# Designing a minibinder for a luciferase-like domain

An exposed β-strand poses a twofold chemical problem: its backbone needs hydrogen-bond partners, and the mix of oily and charged side chains around it needs a complementary surface. The target here, a luciferase-like domain-containing protein from Actinomycetes, presents such a strand, flanked by helices and loops, to an 83-residue minibinder. All structures and binding effects described come from computation rather than measurement.

Target sequence: MIVSGTVLDPGEARDCDRVREAIGPWRVVDWHNAYAQGGAEAVDALPGGLAWRESLEALAPEGERHLLTFDGHVTHLPDRDRRLLEHIDLTTMVGDAARVARQLSRLADAGFREVVYTPAGPDVARELRTFAAAYRQLTGQ

Starting binder: RPPLDIPIKVDPDGRPYVEIGPNARIDIEPDDPNNLYRLRVYPVDEDGDPIPDPDRLLFVIIFPAANVDLLEVIEVVIEAFFG

Predicted starting complex, target first:
């Protein structure tokens, strides 16, 4: 089970800029895959996809566009990807520690044994510390 | 100052790993085509062999290689999950 999300600081809104930056690098991969696999028709059907494609194609001729499609892949957000942040859906793993712990408990109860955790954004260590703290609430540690 | 000396070991196949006391292990798997690291965190028996634990989620942590200090991430994983 692949999990992407962020644990909120006290009082932090689920839809704030930090949250979008923390989950964005993994979520924008949907646009990258749409373009790589289905070309203009597939990516233009996604919210913000036309503008994203036009920005990419302005930078490279057709034979070189595959070199730019995955720029920053899960590590950082090029400017064209950053414009997609207003279009991403929040994941179920965006919440305070108690909410994240409850979502992990649901995965365990559904029979998943392995969680593939994908911390991203500008402070991966912060993401790891807060996610692990939520997991320890689940285990009583 | 560095708070921990984390000895990265290498198995007979050349794969890096870290032992967490007698109870757990972190396998370090670079994914060079995607510019990522993959850490597999799992319990081990007294011989160092993986054991199933039905009461525990297993974690695979995937993070970017380019902007992240691998040793810092390993320290955080050890402190956060086992501290």
């Amino acid at each position: 089970m692949i999990v992407s999300g962020t644990v909120l600081d006290p009082g932090e809104a689920r839809d704030c800029d930090r949250v979008r930056e923390a989950i964005g690098p993994w979520r924008v991969v949907d646009w990258h895959n749409a373009y790589a696999q289905g070309g203009a028709e597939a990516v233009d059907a996604l919210p913000g996809g036309l503008a994203w494609r036009e920005s990419l194609e302005a930078l490279a001729p057709e034979g070189e566009r595959h070199l730019l499609t995955f720029d920053g892949h899960v590590t950082h957000l090029p400017d064209r990807d950053r414009r997609l942040l207003e279009h991403i859906d929040l994941t179920t793993m965006v919440g305070d520690a108690a909410r994240v712990a409850r979502q992990l408990s649901r995965l365990a109860d559904a029979g998943f044994r392995e969680v593939v955790y994908t911390p991203a954004g500008p402070d991966v260590a912060r993401e790891l510390r807060t996610f692990a703290a939520a997991y320890r609430q689940l285990t009583g540690q | 100052r560095p708070p921990l000396d984390i000895p990265i070991k290498v198995d007979p196949d050349g794969r890096p790993y870290v032992e967490i006391g007698p109870n757990a292990r972190i396998d370090i798997e670079p994914d060079d085509p995607n510019n990522l690291y993959r850490l597999r965190v799992y319990p081990v028996d007294e011989d160092g062999d993986p054991i199933p634990d039905p009461d525990r989620l297993l974690f695979v942590i995937i993070f970017p290689a380019a902007n992240v200090d691998l040793l810092e991430v390993i320290e955080v994983v050890i402190e956060a999950f086992f501290g």

Each variant makes replacements in the running best binder, which at first is the starting design.

## 1. R40N/I61V

Binder R40 forms a salt bridge with target E114, while binder I61 rests against target Y117, P119 and L128. What happens when both are shortened?

Result: Computed binding goes down, and the starting design stays. The variant cannot be placed reliably on the target. Losing the charge, some nonpolar bulk or both may be responsible.

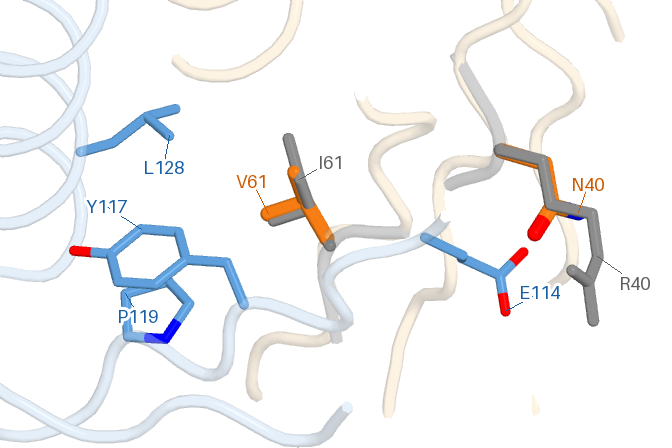
I61V and R40N beside target E114, Y117, P119 and L128, with old side chains gray, new ones orange and target residues blue. The close-ups each come from a single predicted structure, whose polar contacts are dashed; the text counts only contacts that most of the models share.

## 2. G83L

The binder's terminal G83 has no stable contact with the target. Does giving it a side chain matter?

Result: Computed binding is essentially unchanged, and glycine stays. Leucine only grazes target R136, probably burying little surface.

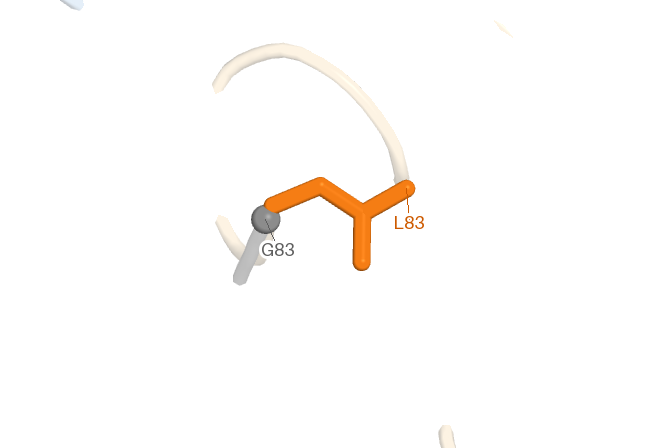
G83L, with no target residue near enough to be drawn.

## 3. N34Q

N34, in a binder loop, brushes target H73. What does a longer amide do?

Result: The variant performs about equally in silico and is not kept. Glutamine's contact with H73 is just as marginal.

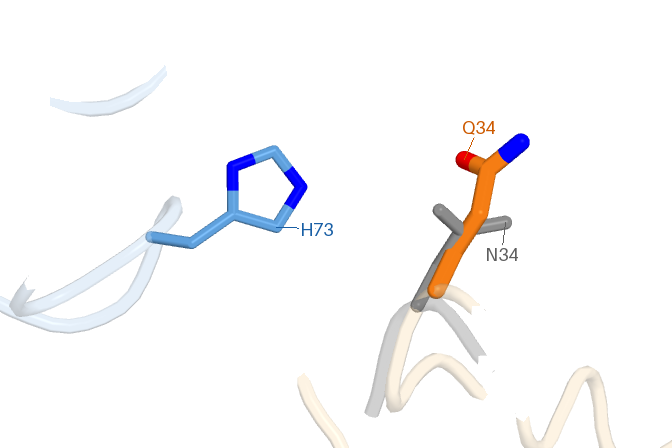
N34Q beside target H73.

## 4. R56Y/F81L

Binder loop residue R56 skims target R113 and Y135, and F81 on the binder helix lies against target A132 and Y135. How does adding one ring and removing another play out?

Result: The pair is predicted to impair binding and is dropped. No dependable complex emerges. Leucine may cover the target helix less well than a ring, but its effect is not isolated.

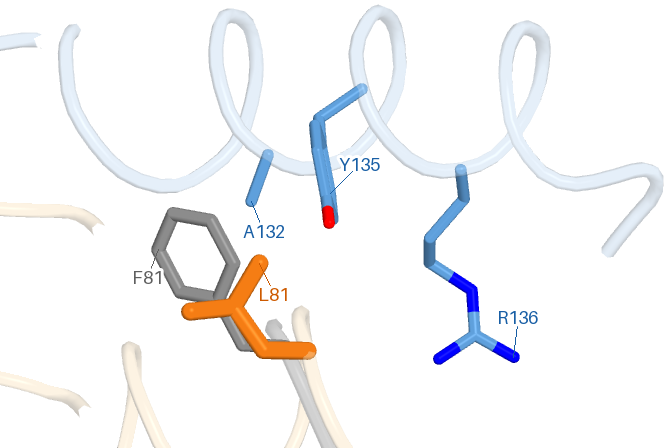
F81L beside target A132, Y135 and R136.

## 5. F63L/V76E/A80M

Binder F63 lightly meets target P119 and V124. On the binder helix, V76 sits against target L128 and R129, and the A80 backbone hydrogen-bonds to target R136. What follows from replacing all three?

Result: This variant underperforms in silico and is discarded. Its binding arrangement is uncertain, though placing a carboxylate beside the oily L128 is one plausible cost.

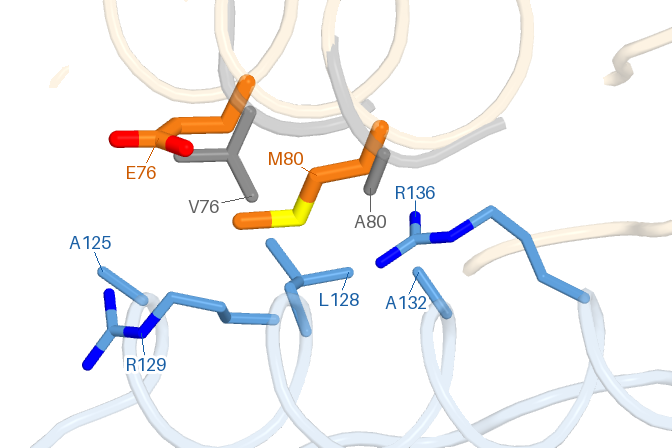
A80M and V76E beside target A125, L128, R129, A132 and R136.

## 6. L36P/I61H/I62V

In the binder's sheet, L36 grazes target V74, I61 contacts target Y117, P119 and L128, and I62 meets target V116 while pairing with the Y117 backbone. How do these replacements fare?

Result: Computed binding goes down sharply, so none is kept. There is no reliable complex to inspect. Proline may disrupt its strand, and polar histidine may suit the nonpolar patch poorly.

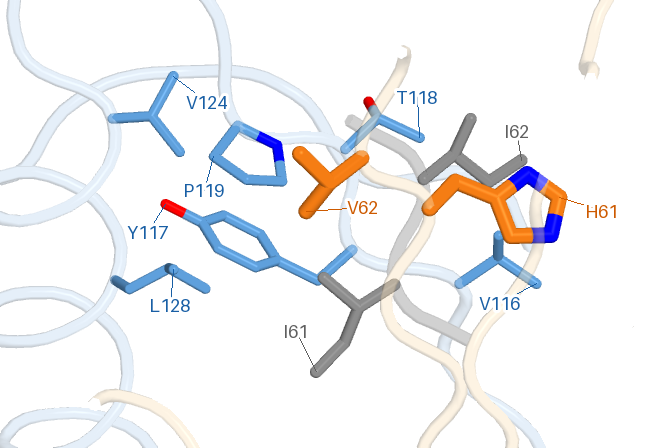
I61H and I62V beside target V116, Y117, P119 and L128.

## 7. L58Y/V68L/F81Y

Binder L58 pairs with the backbone of target R113 and V115 and leans on E114. Binder V68 meets target V124, and binder F81 meets target A132 and Y135. What does enlarging each do?

Result: Computed binding holds about level, and the starting design remains. Y58 keeps the backbone bonds but loses the E114 contact, while L68 and Y81 retain their partners. A ring with an added hydroxyl seems tolerated at 81.

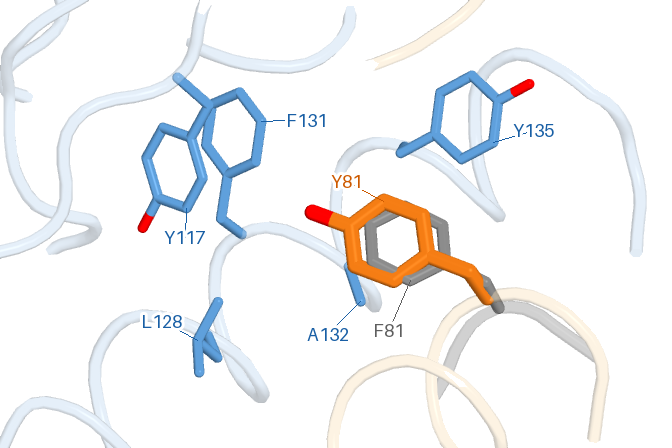
F81Y beside target F131, A132 and Y135.

## 8. L36I/N67H

Binder L36 and N67 make only glancing contact with target V74 and T75, respectively. Does reshaping this edge change anything?

Result: No clear change in binding is predicted, and neither is adopted. H67 settles against T75 while I36 has no lasting target contact, so the effects may be small or may cancel.

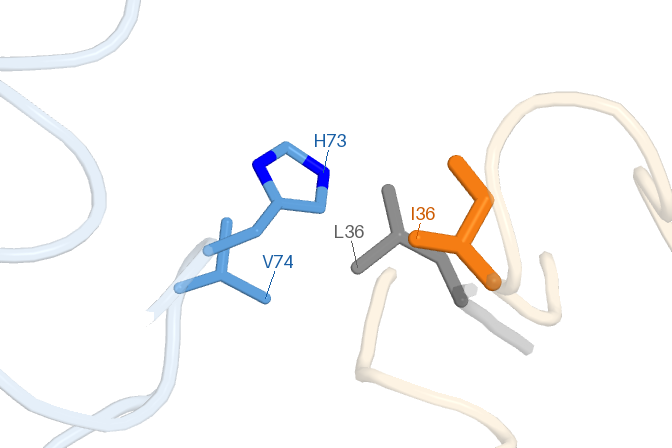
L36I beside target H73 and V74.

## 9. L58V

L58, on the binder's pairing strand, bonds to the backbone of target R113 and V115 and touches E114. How does a smaller, β-branched residue compare?

Result: Computed binding goes up, making this the running best. V58 keeps the same contacts, and binder L57 loses its contact with target V115. The contacts do not explain the gain; valine's preference for strands may steady the pairing.

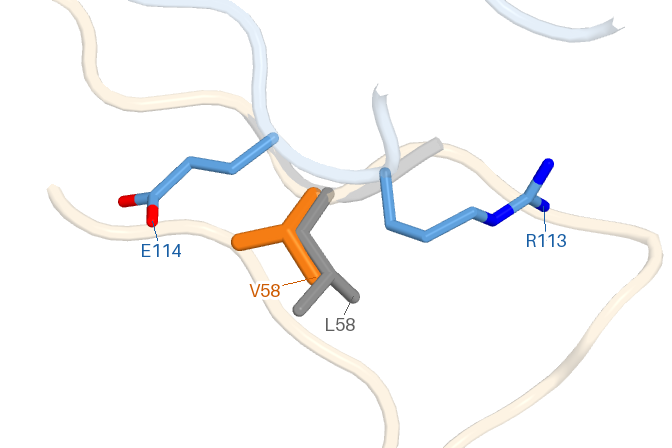
L58V beside target R113 and E114.

## 10. I62M

Binder I62 now lies against target W26 and V116 and pairs with the Y117 backbone. What does a longer, unbranched chain do here?

Result: Methionine is predicted to impair binding, so isoleucine stays. M62 keeps those contacts and reaches target T118, while binder L57 shifts from target Y135 to V115. Greater flexibility and the loss of β-branching may outweigh the added reach.

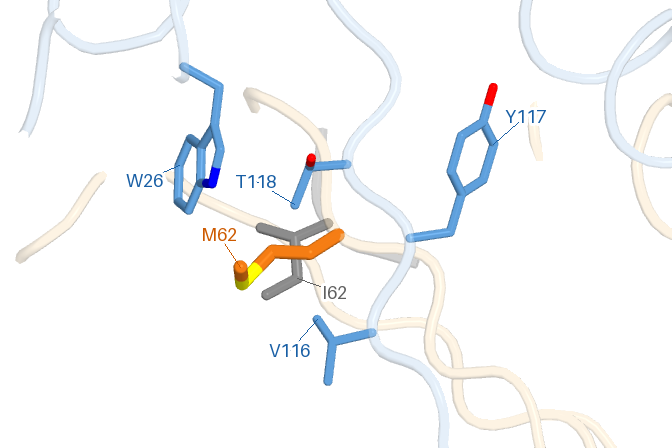
I62M beside target W26, V116, Y117 and T118.

## 11. D55S/V68A

In the binder's loops, D55 skims target R113, Y135 and T139, and V68 now only brushes target V124. What comes of trimming both?

Result: The variant outperforms in silico and becomes the running best. S55 remains peripheral, but A68 nestles against V124. Binder N67 now rests on target T75 and hydrogen-bonds to the backbones of T75 and A120. Alanine may let the loop sit closer, although either replacement could contribute.

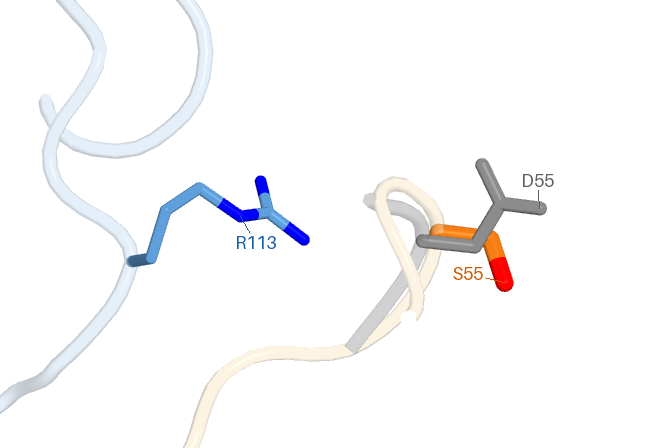
D55S beside target R113.

## 12. V76I/F81L

On the binder helix, V76 contacts target A125, L128 and R129, and F81 contacts target A132 and Y135. What if the first grows and the second shrinks?

Result: Computed binding goes down, and the pair is set aside. I76 keeps its partners, but L81 loses Y135. Binder V77 and A80 also lose contact with target L128 and R129, respectively. The missing ring is a likely cause.

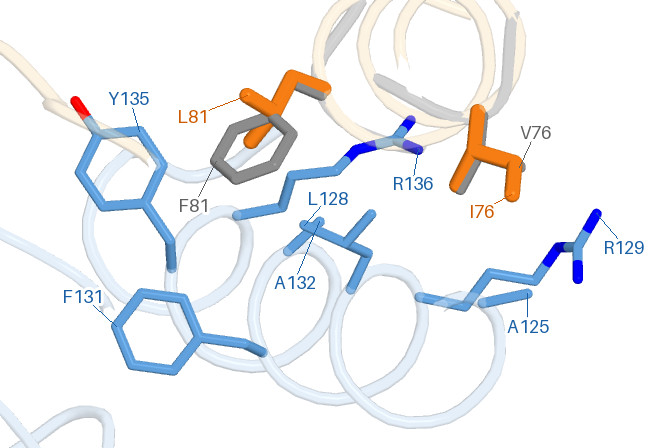
V76I and F81L beside target A125, L128, R129, A132 and Y135.

## 13. V60W/P64S/V76I

Binder V60 touches target E114 and V116 while pairing with the V115 and Y117 backbone. Binder P64 rests on target V74 and T75, and binder V76 on target A125, L128 and R129. How does this combination fare?

Result: It is predicted to improve binding, and all three carry forward. W60 hydrogen-bonds to E114 while keeping the pairing and the V116 contact, S64 hydrogen-bonds to T75, and I76 keeps valine's partners. The new bonds may outweigh the loss of binder N67's bond to target A120 and binder V77's contact with target L128.

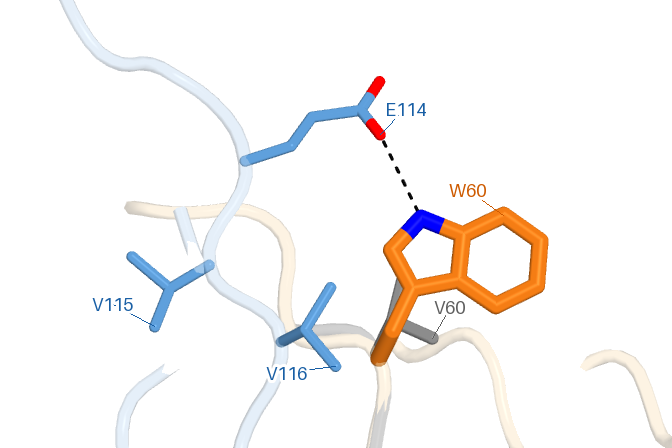
V60W beside target E114, V115 and V116.

## 14. W60V/A80E/G83L

Binder W60 hydrogen-bonds to target E114. Binder A80 touches target R129, and the backbones of A80 and G83 bond to target R136. What happens with an acid near these arginines, valine at 60 and leucine at the terminus?

Result: The variant underperforms in silico and is dropped. E80 forms salt bridges with both arginines, but V60 cannot hydrogen-bond to E114 and L83 loses R136. Binder L36 also leaves target W26, and binder L57 loses its bond to target Y135. Salt bridges that compete with water may not repay these losses.

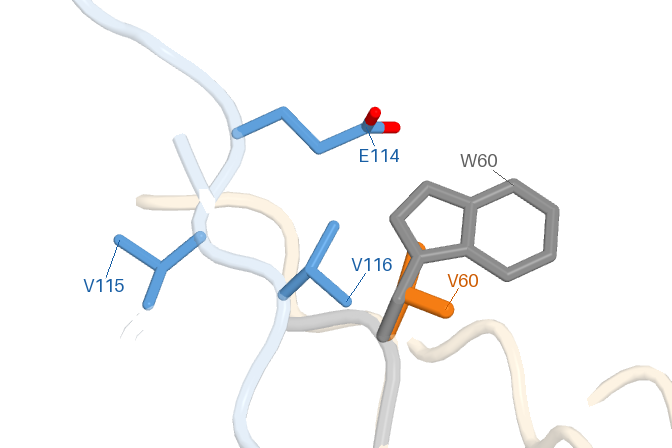
W60V beside target E114, V115 and V116.

## 15. F63V/S64A/N67D

Binder F63 grazes target P119, while binder S64 and N67 both hydrogen-bond to target T75. What does reworking this end of the strand do?

Result: Computed binding goes down, leaving the running best in place. V63 contacts target P119 and V124, and D67 also meets V124, but the T75 hydrogen bonds vanish. Binder A68 and V73 lose target V124 and L128, respectively. A looser hold on the target loop plausibly contributes.

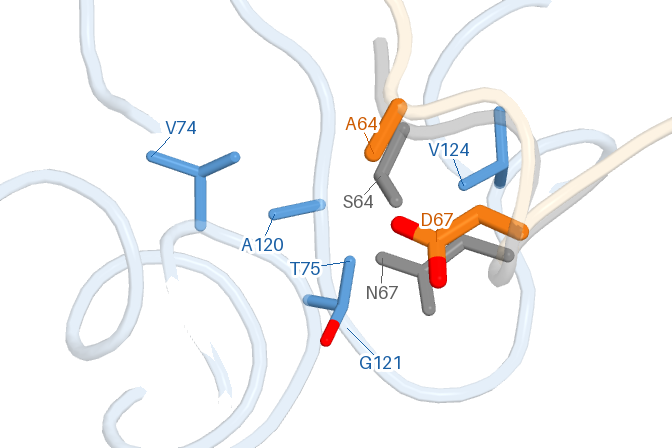
N67D and S64A beside target V74, T75, A120, G121 and V124.

## 16. V77L/F81L

Binder V77 has a faint contact with target L128, and binder F81 lies against target A132 and Y135. How does leucine serve at both helix positions?

Result: The pair is predicted to impair binding severely and is discarded. L77 gains nothing, and L81 merely brushes target R136. Binder L57 loses Y135 and binder I76 loses L128, suggesting that the disturbance spreads beyond the replaced residues.

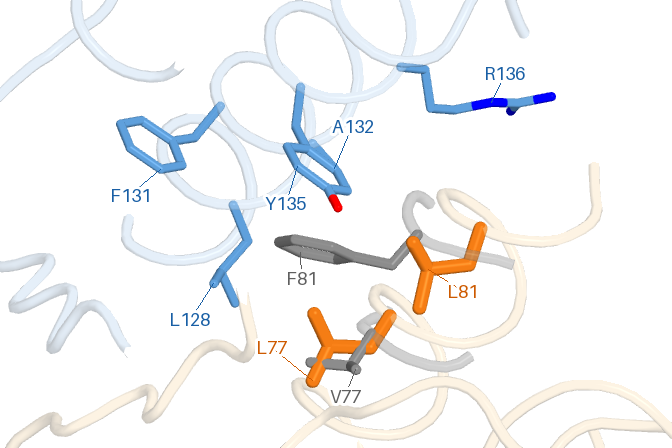
F81L and V77L beside target L128, F131, A132, Y135 and R136.

## 17. W60V/I62M/A80E

Binder W60 bonds to target E114, binder I62 contacts target W26 and V116, and binder A80 meets target R129 and R136. What is the net effect of these replacements?

Result: Computed binding goes down, and none is kept. M62 adds target T118 and E80 forms a salt bridge with R136, but the E114 hydrogen bond disappears. Binder L57 and I61 lose target Y135 and Y117, respectively. The decline is consistent with that of I62M alone.

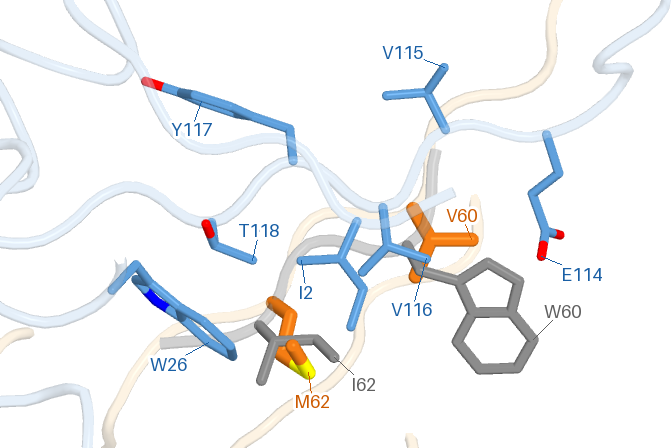
I62M and W60V beside target W26, E114, V116, Y117 and T118.

## 18. I61A/I62M/A80E

Binder I61 sits among target Y117, P119 and L128, with binder I62 against target W26 and V116 and binder A80 by target R129 and R136. What if alanine at 61 accompanies the methionine and glutamate?

Result: This variant underperforms by a wide margin in silico and is dropped. A61 hardly reaches Y117 and L128, and binder R40 loses its salt bridge with target E114. M62 and E80 gain contacts, but these probably cannot offset a gap left at 61.

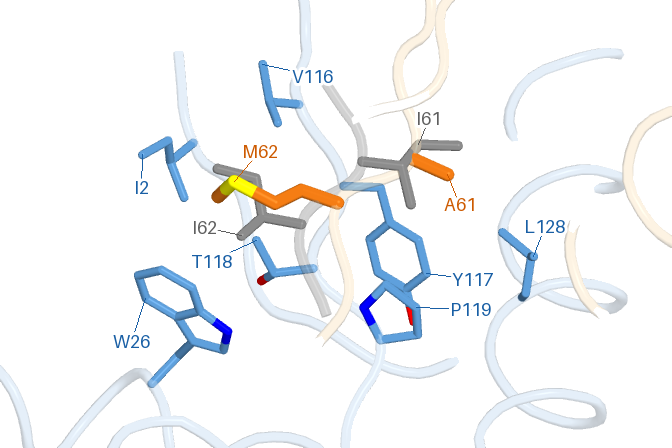
I62M and I61A beside target W26, V116, Y117, P119 and L128.

## 19. F59M/I61F

Binder F59 contacts target V115, F131 and Y135, and I61, on the same face of the binder strand, contacts target Y117, P119 and L128. What does moving the ring from 59 to 61 do?

Result: Computed binding goes down steeply, and the running best stands. M59 keeps its partners, but F61 loses P119. Binder L57 and A80 no longer lie against target Y135 and R129, respectively. Both new residues are nonpolar, so shape probably matters as well as oiliness.

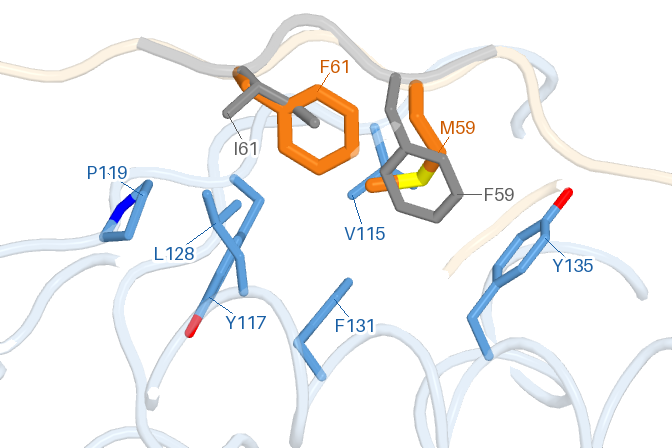
F59M and I61F beside target V115, Y117, P119, L128, F131 and Y135.

## The final design

Variant 13 is the overall best. It carries D55S/L58V/V60W/P64S/V68A/V76I and far outperforms the starting design in silico.

Final binder: RPPLDIPIKVDPDGRPYVEIGPNARIDIEPDDPNNLYRLRVYPVDEDGDPIPDPSRLVFWIIFSAANADLLEVIEIVIEAFFG

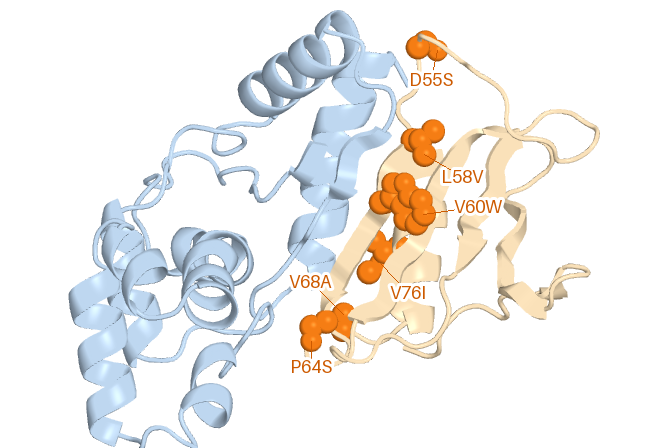
The final complex, with the target pale blue, the binder pale orange and side chains that differ from the start as orange spheres.

## What this target wants

The predictions favor a binder strand, positions 58 to 62, paired with the backbone of target R113, V115 and Y117. Single replacements support β-branched residues here: valine over leucine at 58, and isoleucine over methionine at 62.

The other preferences are inferred from contacts and combined replacements. The binder's nonpolar core favors phenylalanine at 59, isoleucine at 61, an aliphatic residue at 76 and an aromatic ring at 81 against target A132 and Y135. Around that core, binder R40 and W60 offer a charge and a hydrogen-bond donor to target E114, binder S64 and N67 give target T75 neutral polar partners, and a small residue at 68 fits against target V124.

The models argue against losing the ring at 81, changing the size or polarity of 61, or giving up the hydrogen bonds to target T75. Every variant with glutamate at binder 76 or 80 also underperforms in silico, even where new salt bridges form.